A glycine just ahead of a helix leaves a stretch of backbone open to hydrogen bonding on the target, an ACT domain-containing protein from a candidate bacterial phylum. Variants of an 81-residue minibinder were modelled against this site and the neighbouring strands, each made from the current lead and compared with it. All structures and outcomes came from computational prediction, and none was measured in an assay.

Target sequence: MSSTKEFRISLPNQPGQLVRVCEALSQRNVNIRTIAGIAGTNRLAMVTDQEDPTKEVLQKLGLSFEEVELLTVRLVDKPGTLAGFARKLADANINIESIYRLGVTADGVEVAFTVSDIDKAKPVLGL

Starting binder: GEEEVDEAFEAFIEALEKEPFFLDEFQKEYIEFIREIYEDLKGEKDLLDNILYGQFGSGSSSYSPEFLEAFENFRRKLAAS

Throughout, the replaced residues belong to the binder and their contact partners to the target.

## Variant 1

The first variant combined p.Glu29Leu, p.Glu32Val, p.Glu36Arg and p.Asp40Asn in helix 2. Glu29 had grazed target Arg101, while Glu32 and Glu36 formed salt bridges with it. Asp40 had hydrogen-bonded to the backbone of Gly80, Leu82 and Ala83. Our model suggested that the set severely hindered recognition of the target. No reliable pose emerged. Removing acids from these electropositive surroundings was a plausible cause, although no replacement was isolated.

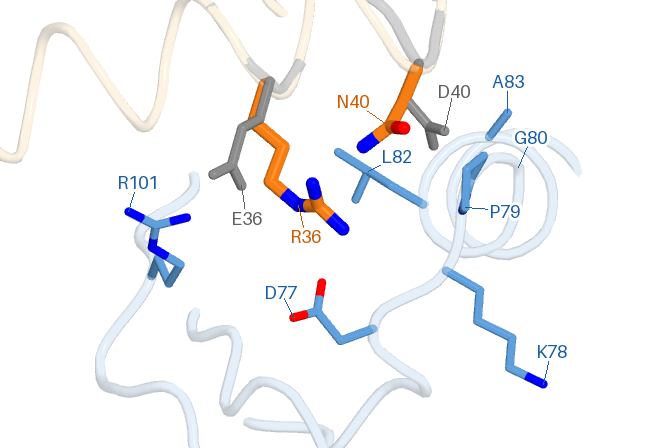
p.Asp40Asn and p.Glu36Arg laid onto the earlier pose near target Gly80, Leu82, Ala83 and Arg101, with old side chains gray, new ones orange and target residues blue. Throughout, dashed lines are the polar contacts of just the one model drawn; only those that persist from model to model count as bonds in the text.

## Variant 2

p.Ser62Asn altered a loop residue that had brushed target Gly40 and Thr41. It appeared to have essentially no effect on predicted binding. Asn62 rested against both and formed a backbone-to-backbone hydrogen bond with Gly40, but these additions evidently mattered little. Ser62 was retained.

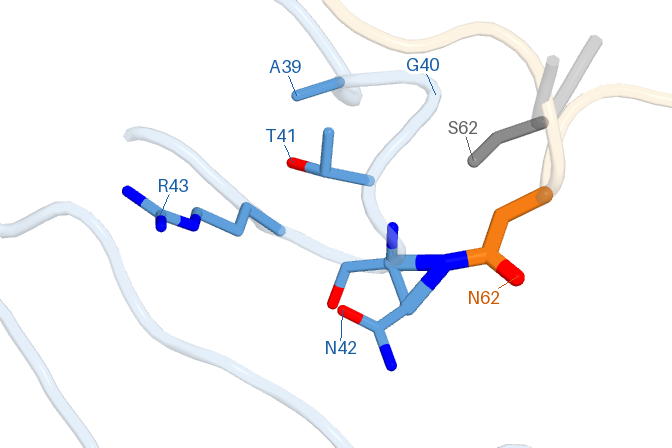
p.Ser62Asn beside target Gly40 and Thr41.

## Variant 3

p.Phe22Ala, p.Glu29Gln, p.Phe33Leu and p.Asp40Thr were made together. Phe22 had contacted target Leu11, Leu18, Ala39 and Leu44, and Phe33 had covered Ile99, Tyr100 and Arg101. Glu29 lay near Arg101, and Asp40 bonded to the backbone around Gly80. The combination seemed to diminish predicted affinity greatly. The binder could not be placed with confidence, perhaps because it lost aromatic bulk and a backbone-binding carboxylate at once.

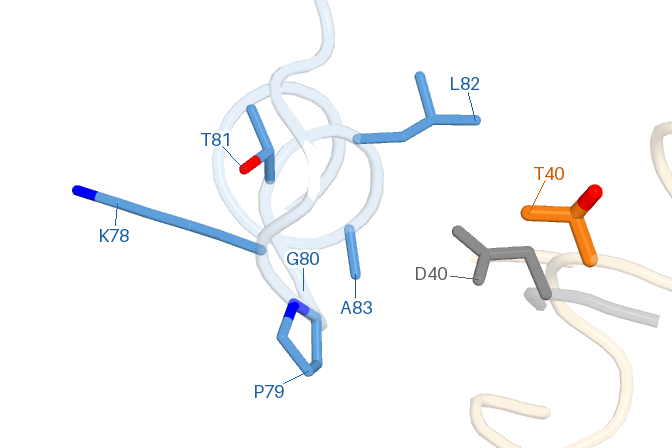
p.Asp40Thr near target Gly80, Leu82 and Ala83.

## Variant 4

p.Phe22Ile, p.Glu32Arg, p.Asp40Tyr and p.Gln55Met affected, respectively, contacts with the target's Leu18 patch, Arg101, the Gly80 backbone region, and Ser98 and Ile99. Our model suggested that they strongly hindered recognition. The complex was left undefined. Charge reversal beside Arg101 and the loss of hydrogen-bonding groups could each have contributed.

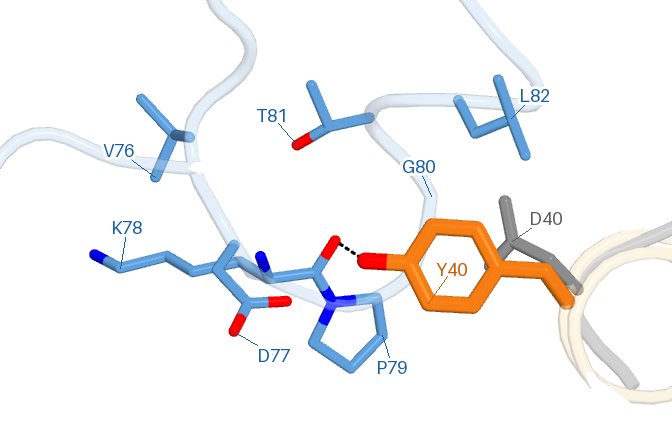
p.Asp40Tyr near target Pro79, Gly80 and Leu82.

## Variant 5

This variant carried p.Glu29Ser, p.Glu36Gln, p.Asp40Glu and p.Ser58Glu. Glu29 and Glu36 had faced target Arg101, Asp40 had engaged the backbone near Gly80, and Ser58 had hydrogen-bonded to Arg43. The set appeared to impair predicted binding severely. No dependable pose was obtained. Position 40 stayed acidic, but its longer reach, the neutralized position 36 or the other replacements might have unsettled the interface.

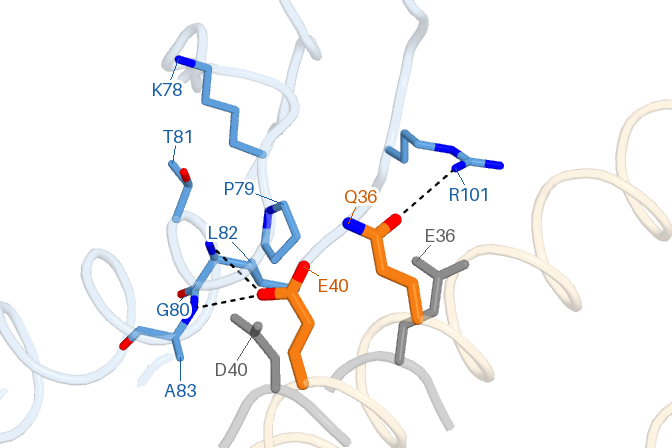
p.Asp40Glu and p.Glu36Gln near target Gly80, Leu82, Ala83 and Arg101.

## Variant 6

p.Ile37Val shortened a helix 2 side chain lying against target Leu82. It seemed to leave predicted affinity intact. Valine kept the contact, suggesting that the extra carbon was dispensable. The current lead kept Ile37.

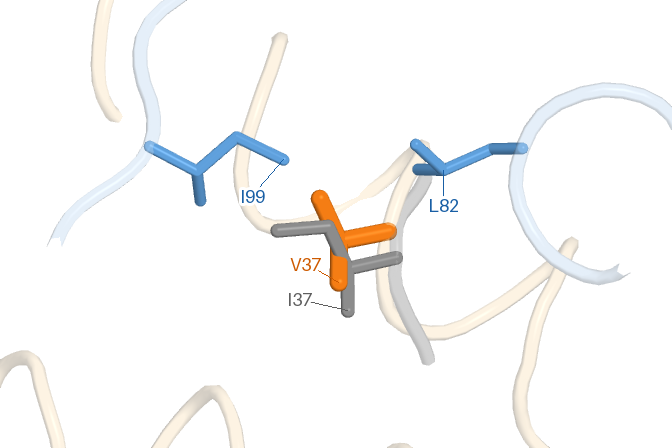
p.Ile37Val beside target Leu82 and Ile99.

## Variant 7

p.Ser58Gly removed the loop hydroxyl that had hydrogen-bonded to target Arg43. Our model suggested that it enhanced recognition. Gly58 only skimmed Ala39 and Gly40, and binder Asp40 no longer packed against Leu82. These contacts did not explain the gain, though glycine may have allowed a more relaxed loop conformation. This variant became the current lead.

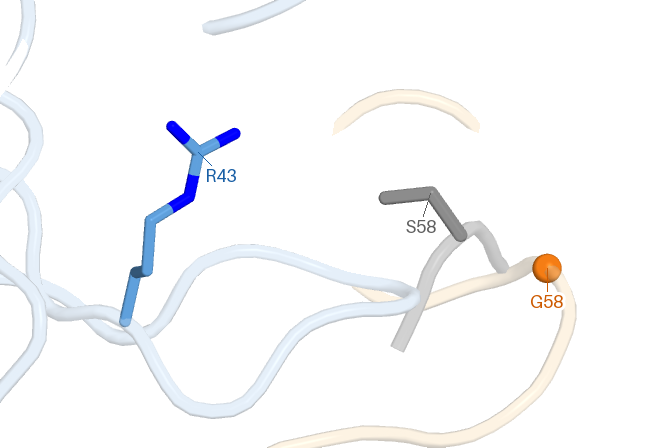
p.Ser58Gly near target Arg43.

## Variant 8

p.Gln55Met was tested alone in helix 3, where glutamine had touched target Ser98 and hydrogen-bonded to the Ile99 backbone. It appeared to impair predicted binding. Methionine lay against Ile99 without the hydrogen bond, and binder Leu23 lost contact with target Leu18. The exposed strand backbone probably favoured an amide partner over a nonpolar one.

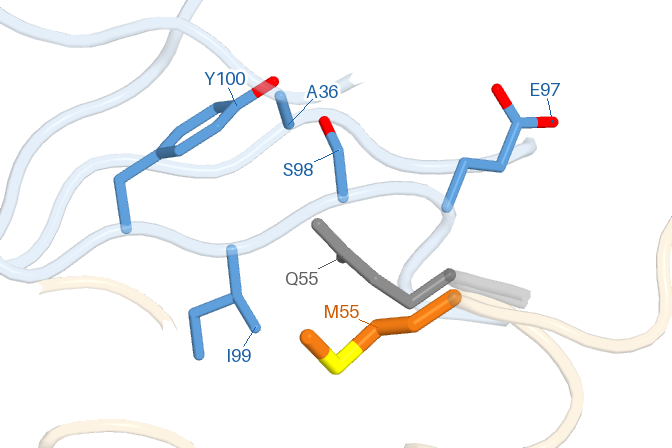
p.Gln55Met beside target Ser98 and Ile99.

## Variant 9

p.Glu44Phe replaced the loop residue that had formed a salt bridge with target Arg87. It seemed to diminish predicted affinity sharply. This single replacement left the binding mode uncertain, suggesting that Arg87 needed an acidic partner or that the ring fitted poorly.

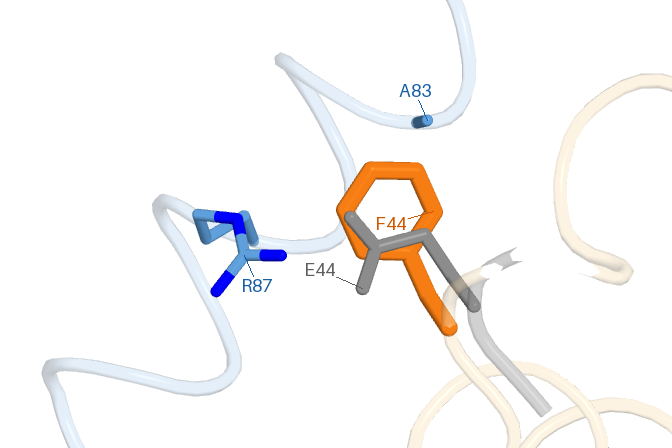
p.Glu44Phe near target Ala83 and Arg87.

## Variant 10

p.Phe21Asn, p.Phe33Gln, p.Ile51Arg and p.Ser62Asn were combined. Phe21 had rested on target Gly37, Phe33 on Ile99 through Arg101, and Ile51 on Ile96, while Ser62 grazed Thr41 and Asn42. Our model suggested that the set greatly hindered recognition. No convincing complex formed. Because p.Ser62Asn had been neutral earlier, the exchanges of hydrophobic for polar residues were the likelier cause.

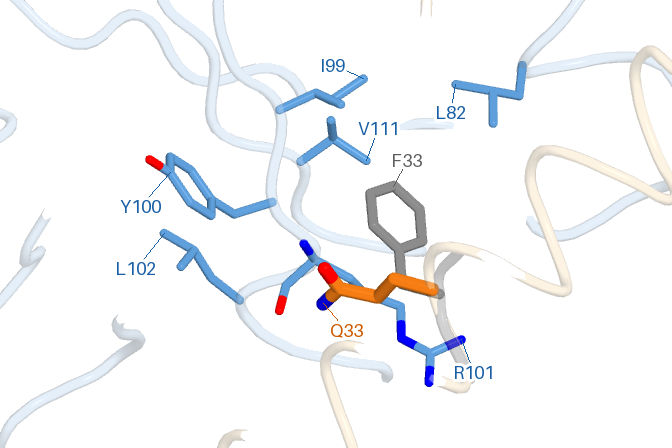
p.Phe33Gln laid onto the earlier pose near target Ile99, Tyr100 and Arg101.

## Variant 11

p.Leu41Phe enlarged a helix 2 residue that had contacted target Leu82 and Ala83. It appeared to impair predicted binding. The ring additionally reached Ala86, but binder Ile37 parted from target Leu82, and binder Phe26 from target Ile32. The added bulk may have levered helix 2 away.

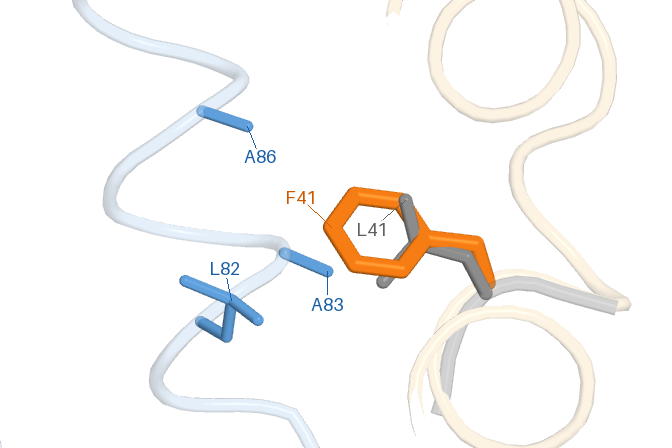
p.Leu41Phe beside target Leu82, Ala83 and Ala86.

## Variant 12

p.Leu47Met altered a helix 3 residue seated against target Ala86 and Arg87. It seemed to diminish predicted affinity. Methionine kept both contacts and extended to Ala90, and binder Asp40 again touched Leu82. The contacts therefore offered no explanation, although a more flexible side chain can cost more to immobilize.

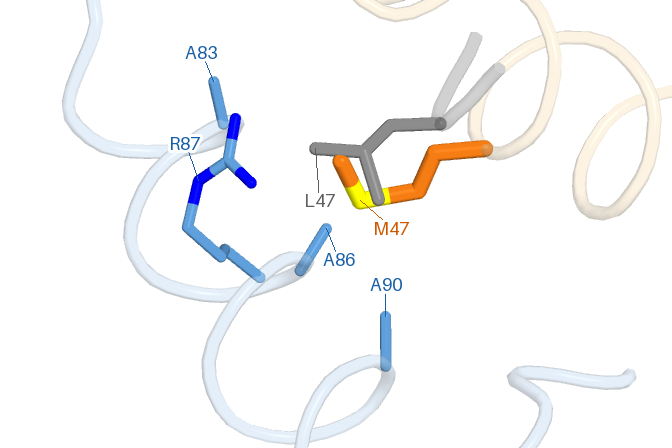
p.Leu47Met beside target Ala86, Arg87 and Ala90.

## Variant 13

This variant joined p.Phe21Asp, p.Phe26Trp, p.Asn50Ser and p.Gln55Asp. Phe21 had touched target Gly37, and Phe26 had lain across Ile32, Thr34 and Ile35. Asn50 and Gln55 had hydrogen-bonded to Asn95 and the Ile99 backbone, respectively. Our model suggested that the set severely hindered recognition. The pose was unresolved. Crowding by tryptophan and the shortened polar side chains were possible causes that could not be separated.

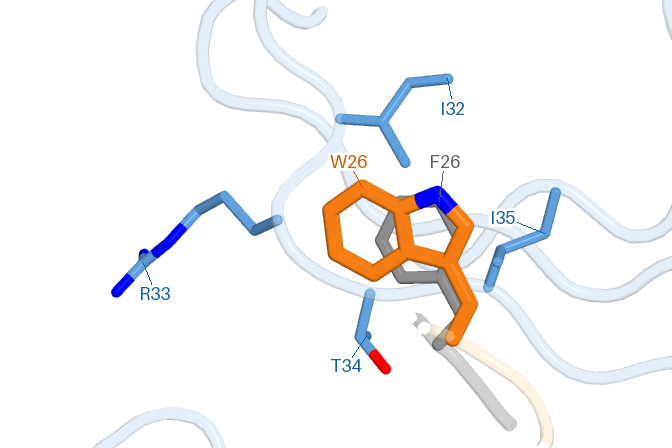
p.Phe26Trp near target Ile32, Thr34 and Ile35.

## Variant 14

p.Tyr63Lys replaced a loop aromatic that made only glancing contact with target Gly37. It appeared to impair predicted binding. Lysine found no lasting partner. So little contact was lost that the tyrosine may instead have helped organize the binder's loop.

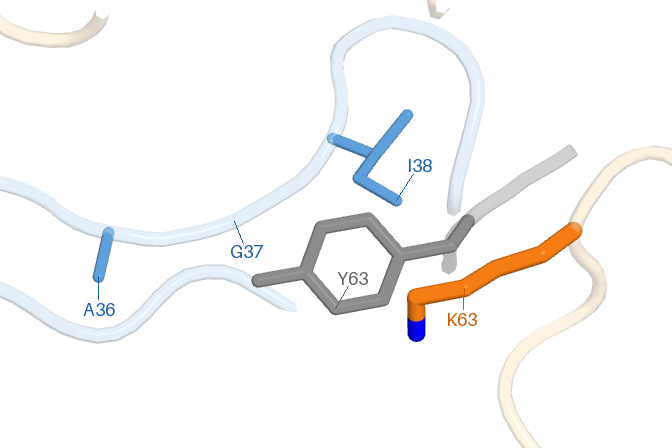
p.Tyr63Lys near target Gly37 and Ile38.

## Variant 15

p.Phe21Ala, p.Asp40Tyr, p.Asp49Glu and p.Gln55Met were introduced together. Phe21 had contacted target Gly37, Asp40 and Gln55 had bonded to target backbone, and Asp49 had no persistent partner. The set seemed to diminish predicted affinity greatly. No trustworthy pose remained. p.Gln55Met alone had cost less, so other replacements, plausibly p.Asp40Tyr, probably added to the damage.

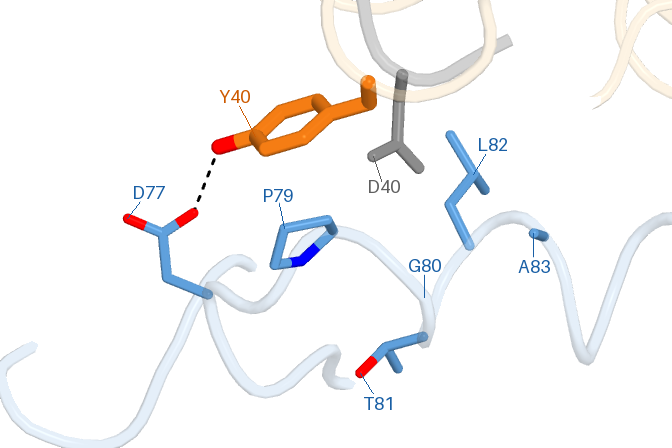
p.Asp40Tyr near target Gly80, Leu82 and Ala83.

## Variant 16

This variant comprised p.Phe21Tyr, p.Phe22Leu, p.Leu23Ile and p.Tyr30Gln. In the current lead, Phe21 touched target Gly37, Phe22 had no stable contact, Leu23 met Leu18 and Ile35, and Tyr30 met Ala36. Our model suggested that the set enhanced recognition.

Tyr21 lay against target Ile38, and Ile23 preserved the leucine's contacts. Leu22 settled among Leu18, Gly37, Ile38, Ala39 and Leu44, forming a backbone-to-backbone hydrogen bond with Gly37. Gln30 hydrogen-bonded to the Ile99 backbone. Elsewhere, binder Pro20 engaged Ile38 and the Ala39 backbone, and binder Phe33 reached Val111. A better-seated loop and the new polar contact probably helped, although no replacement could be credited individually. All four were carried forward.

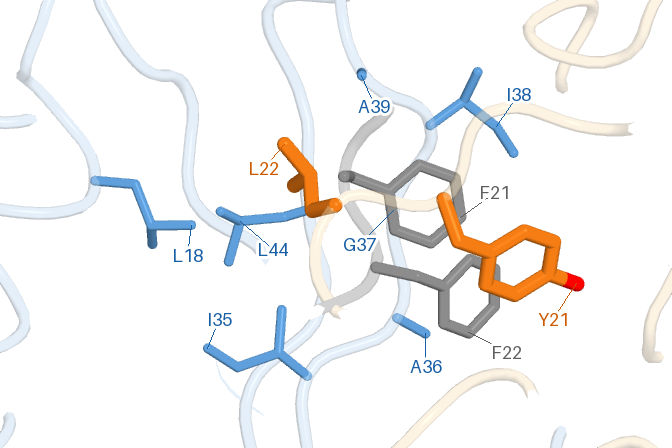
p.Phe22Leu and p.Phe21Tyr near target Leu18, Gly37, Ile38, Ala39 and Leu44.

## Variant 17

p.Asp40Pro removed the carboxylate bonded to the backbone of target Gly80, Leu82 and Ala83. It appeared to impair predicted binding drastically. The binder no longer docked reliably. Aspartate suits the free amide groups at the start of a target helix, whereas proline cannot cap them and may also have distorted binder helix 2.

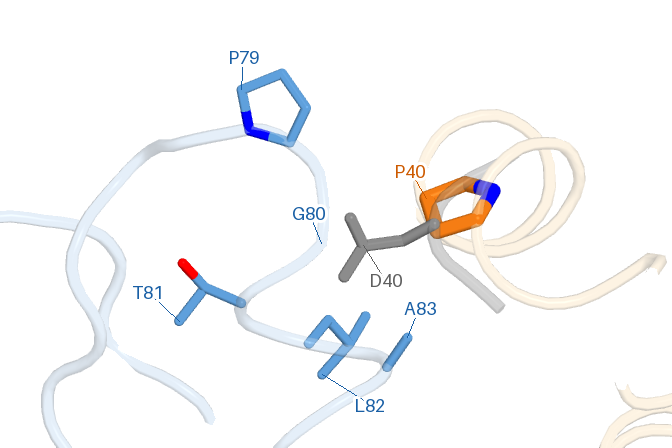
p.Asp40Pro near target Gly80, Leu82 and Ala83.

## Variant 18

p.Tyr21Phe, p.Asp40Glu, p.Glu44Asp and p.Gln55Arg affected contacts with target Ile38, the Gly80 backbone region, Arg87 and the Ile99 backbone, respectively. The set seemed to diminish predicted affinity.

Glu40 bonded to the Gly80 and Ala83 backbone but not to that of Leu82, and Asp44 maintained the salt bridge. Phe21 had no steady partner, and Arg55 merely brushed Ala36, Glu97 and Ile99. Binder Gln30 gained a hydrogen bond to the Ile35 backbone, but binder Leu22 released Gly37 and binder Glu36 approached the like-charged Asp77. Retaining both acids may have preserved the pose despite these losses.

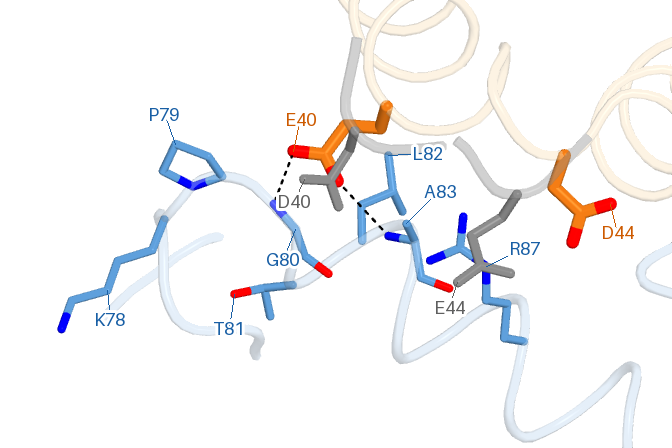
p.Asp40Glu and p.Glu44Asp near target Gly80, Leu82, Ala83 and Arg87.

## Variant 19

p.Phe26Asn replaced the helix 2 ring that had spanned target Ile32 through Ile35. Our model suggested that it hindered recognition. Asparagine hydrogen-bonded to the Ile32 backbone and touched Arg33, but the pose shifted. Binder Tyr21 moved from Ile38 to Leu18 and Val19, and binder Pro20 lost Ile38 and Ala39. The broad nonpolar ring had probably held this end of the binder in register.

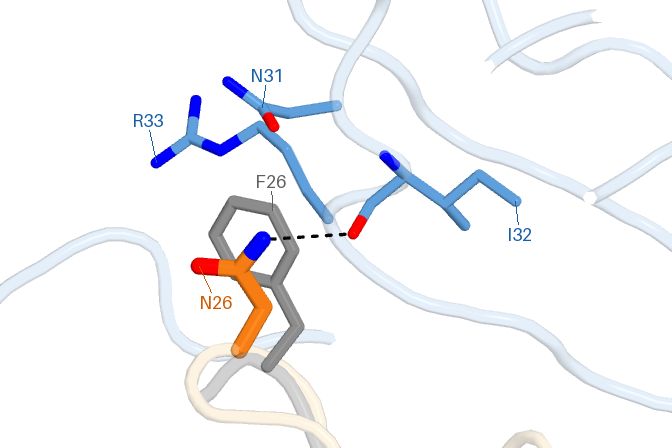
p.Phe26Asn near target Ile32 and Arg33, with the old binder laid onto the new pose.

## Resulting design

The best design was variant 16, carrying p.Phe21Tyr, p.Phe22Leu, p.Leu23Ile, p.Tyr30Gln and p.Ser58Gly. Its interface was modelled with confidence, and its predicted binding was far better than that of the starting binder.

Final binder: GEEEVDEAFEAFIEALEKEPYLIDEFQKEQIEFIREIYEDLKGEKDLLDNILYGQFGGGSSSYSPEFLEAFENFRRKLAAS

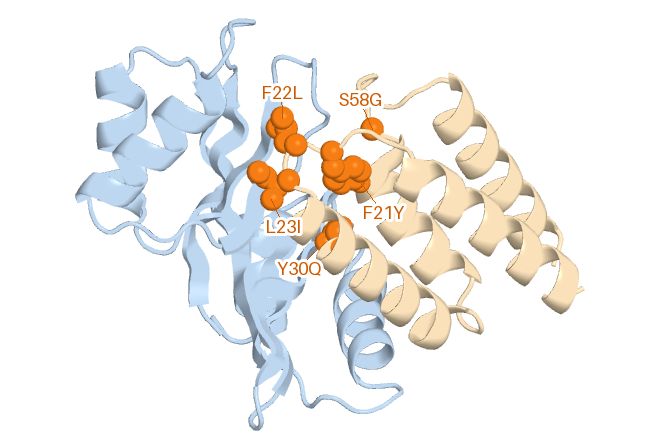
The whole final complex, with the target pale blue, the binder pale orange and side chains differing from the start as orange spheres.

The predictions favoured acidic binder residues along one side of the interface: aspartate at 40 for the backbone of target Gly80, Leu82 and Ala83, and an acid at 44 for Arg87. Glutamates at 32 and 36 paired with Arg101, although they were never tested singly. The Ile99 backbone was served by glutamine at 55 and, in the best combination, at 30.

Nonpolar contacts were best supplied by Phe26 on the target's Ile32 to Ile35 stretch, Phe33 over Ile99 to Arg101, and Tyr21, Leu22 and Ile23 around Leu18, Ile35 and Ile38. Of these, only position 26 was tested alone. Against the target helix, leucine was preferred at 41 and 47, while 37 accepted isoleucine or valine. The binder's later loop favoured glycine at 58 and tyrosine at 63. The predictions argued against removing the acids, giving up backbone hydrogen bonds around Gly80 or Ile99, making the aromatic contacts polar, or using larger or longer side chains at 41 and 47 merely to touch more of the target.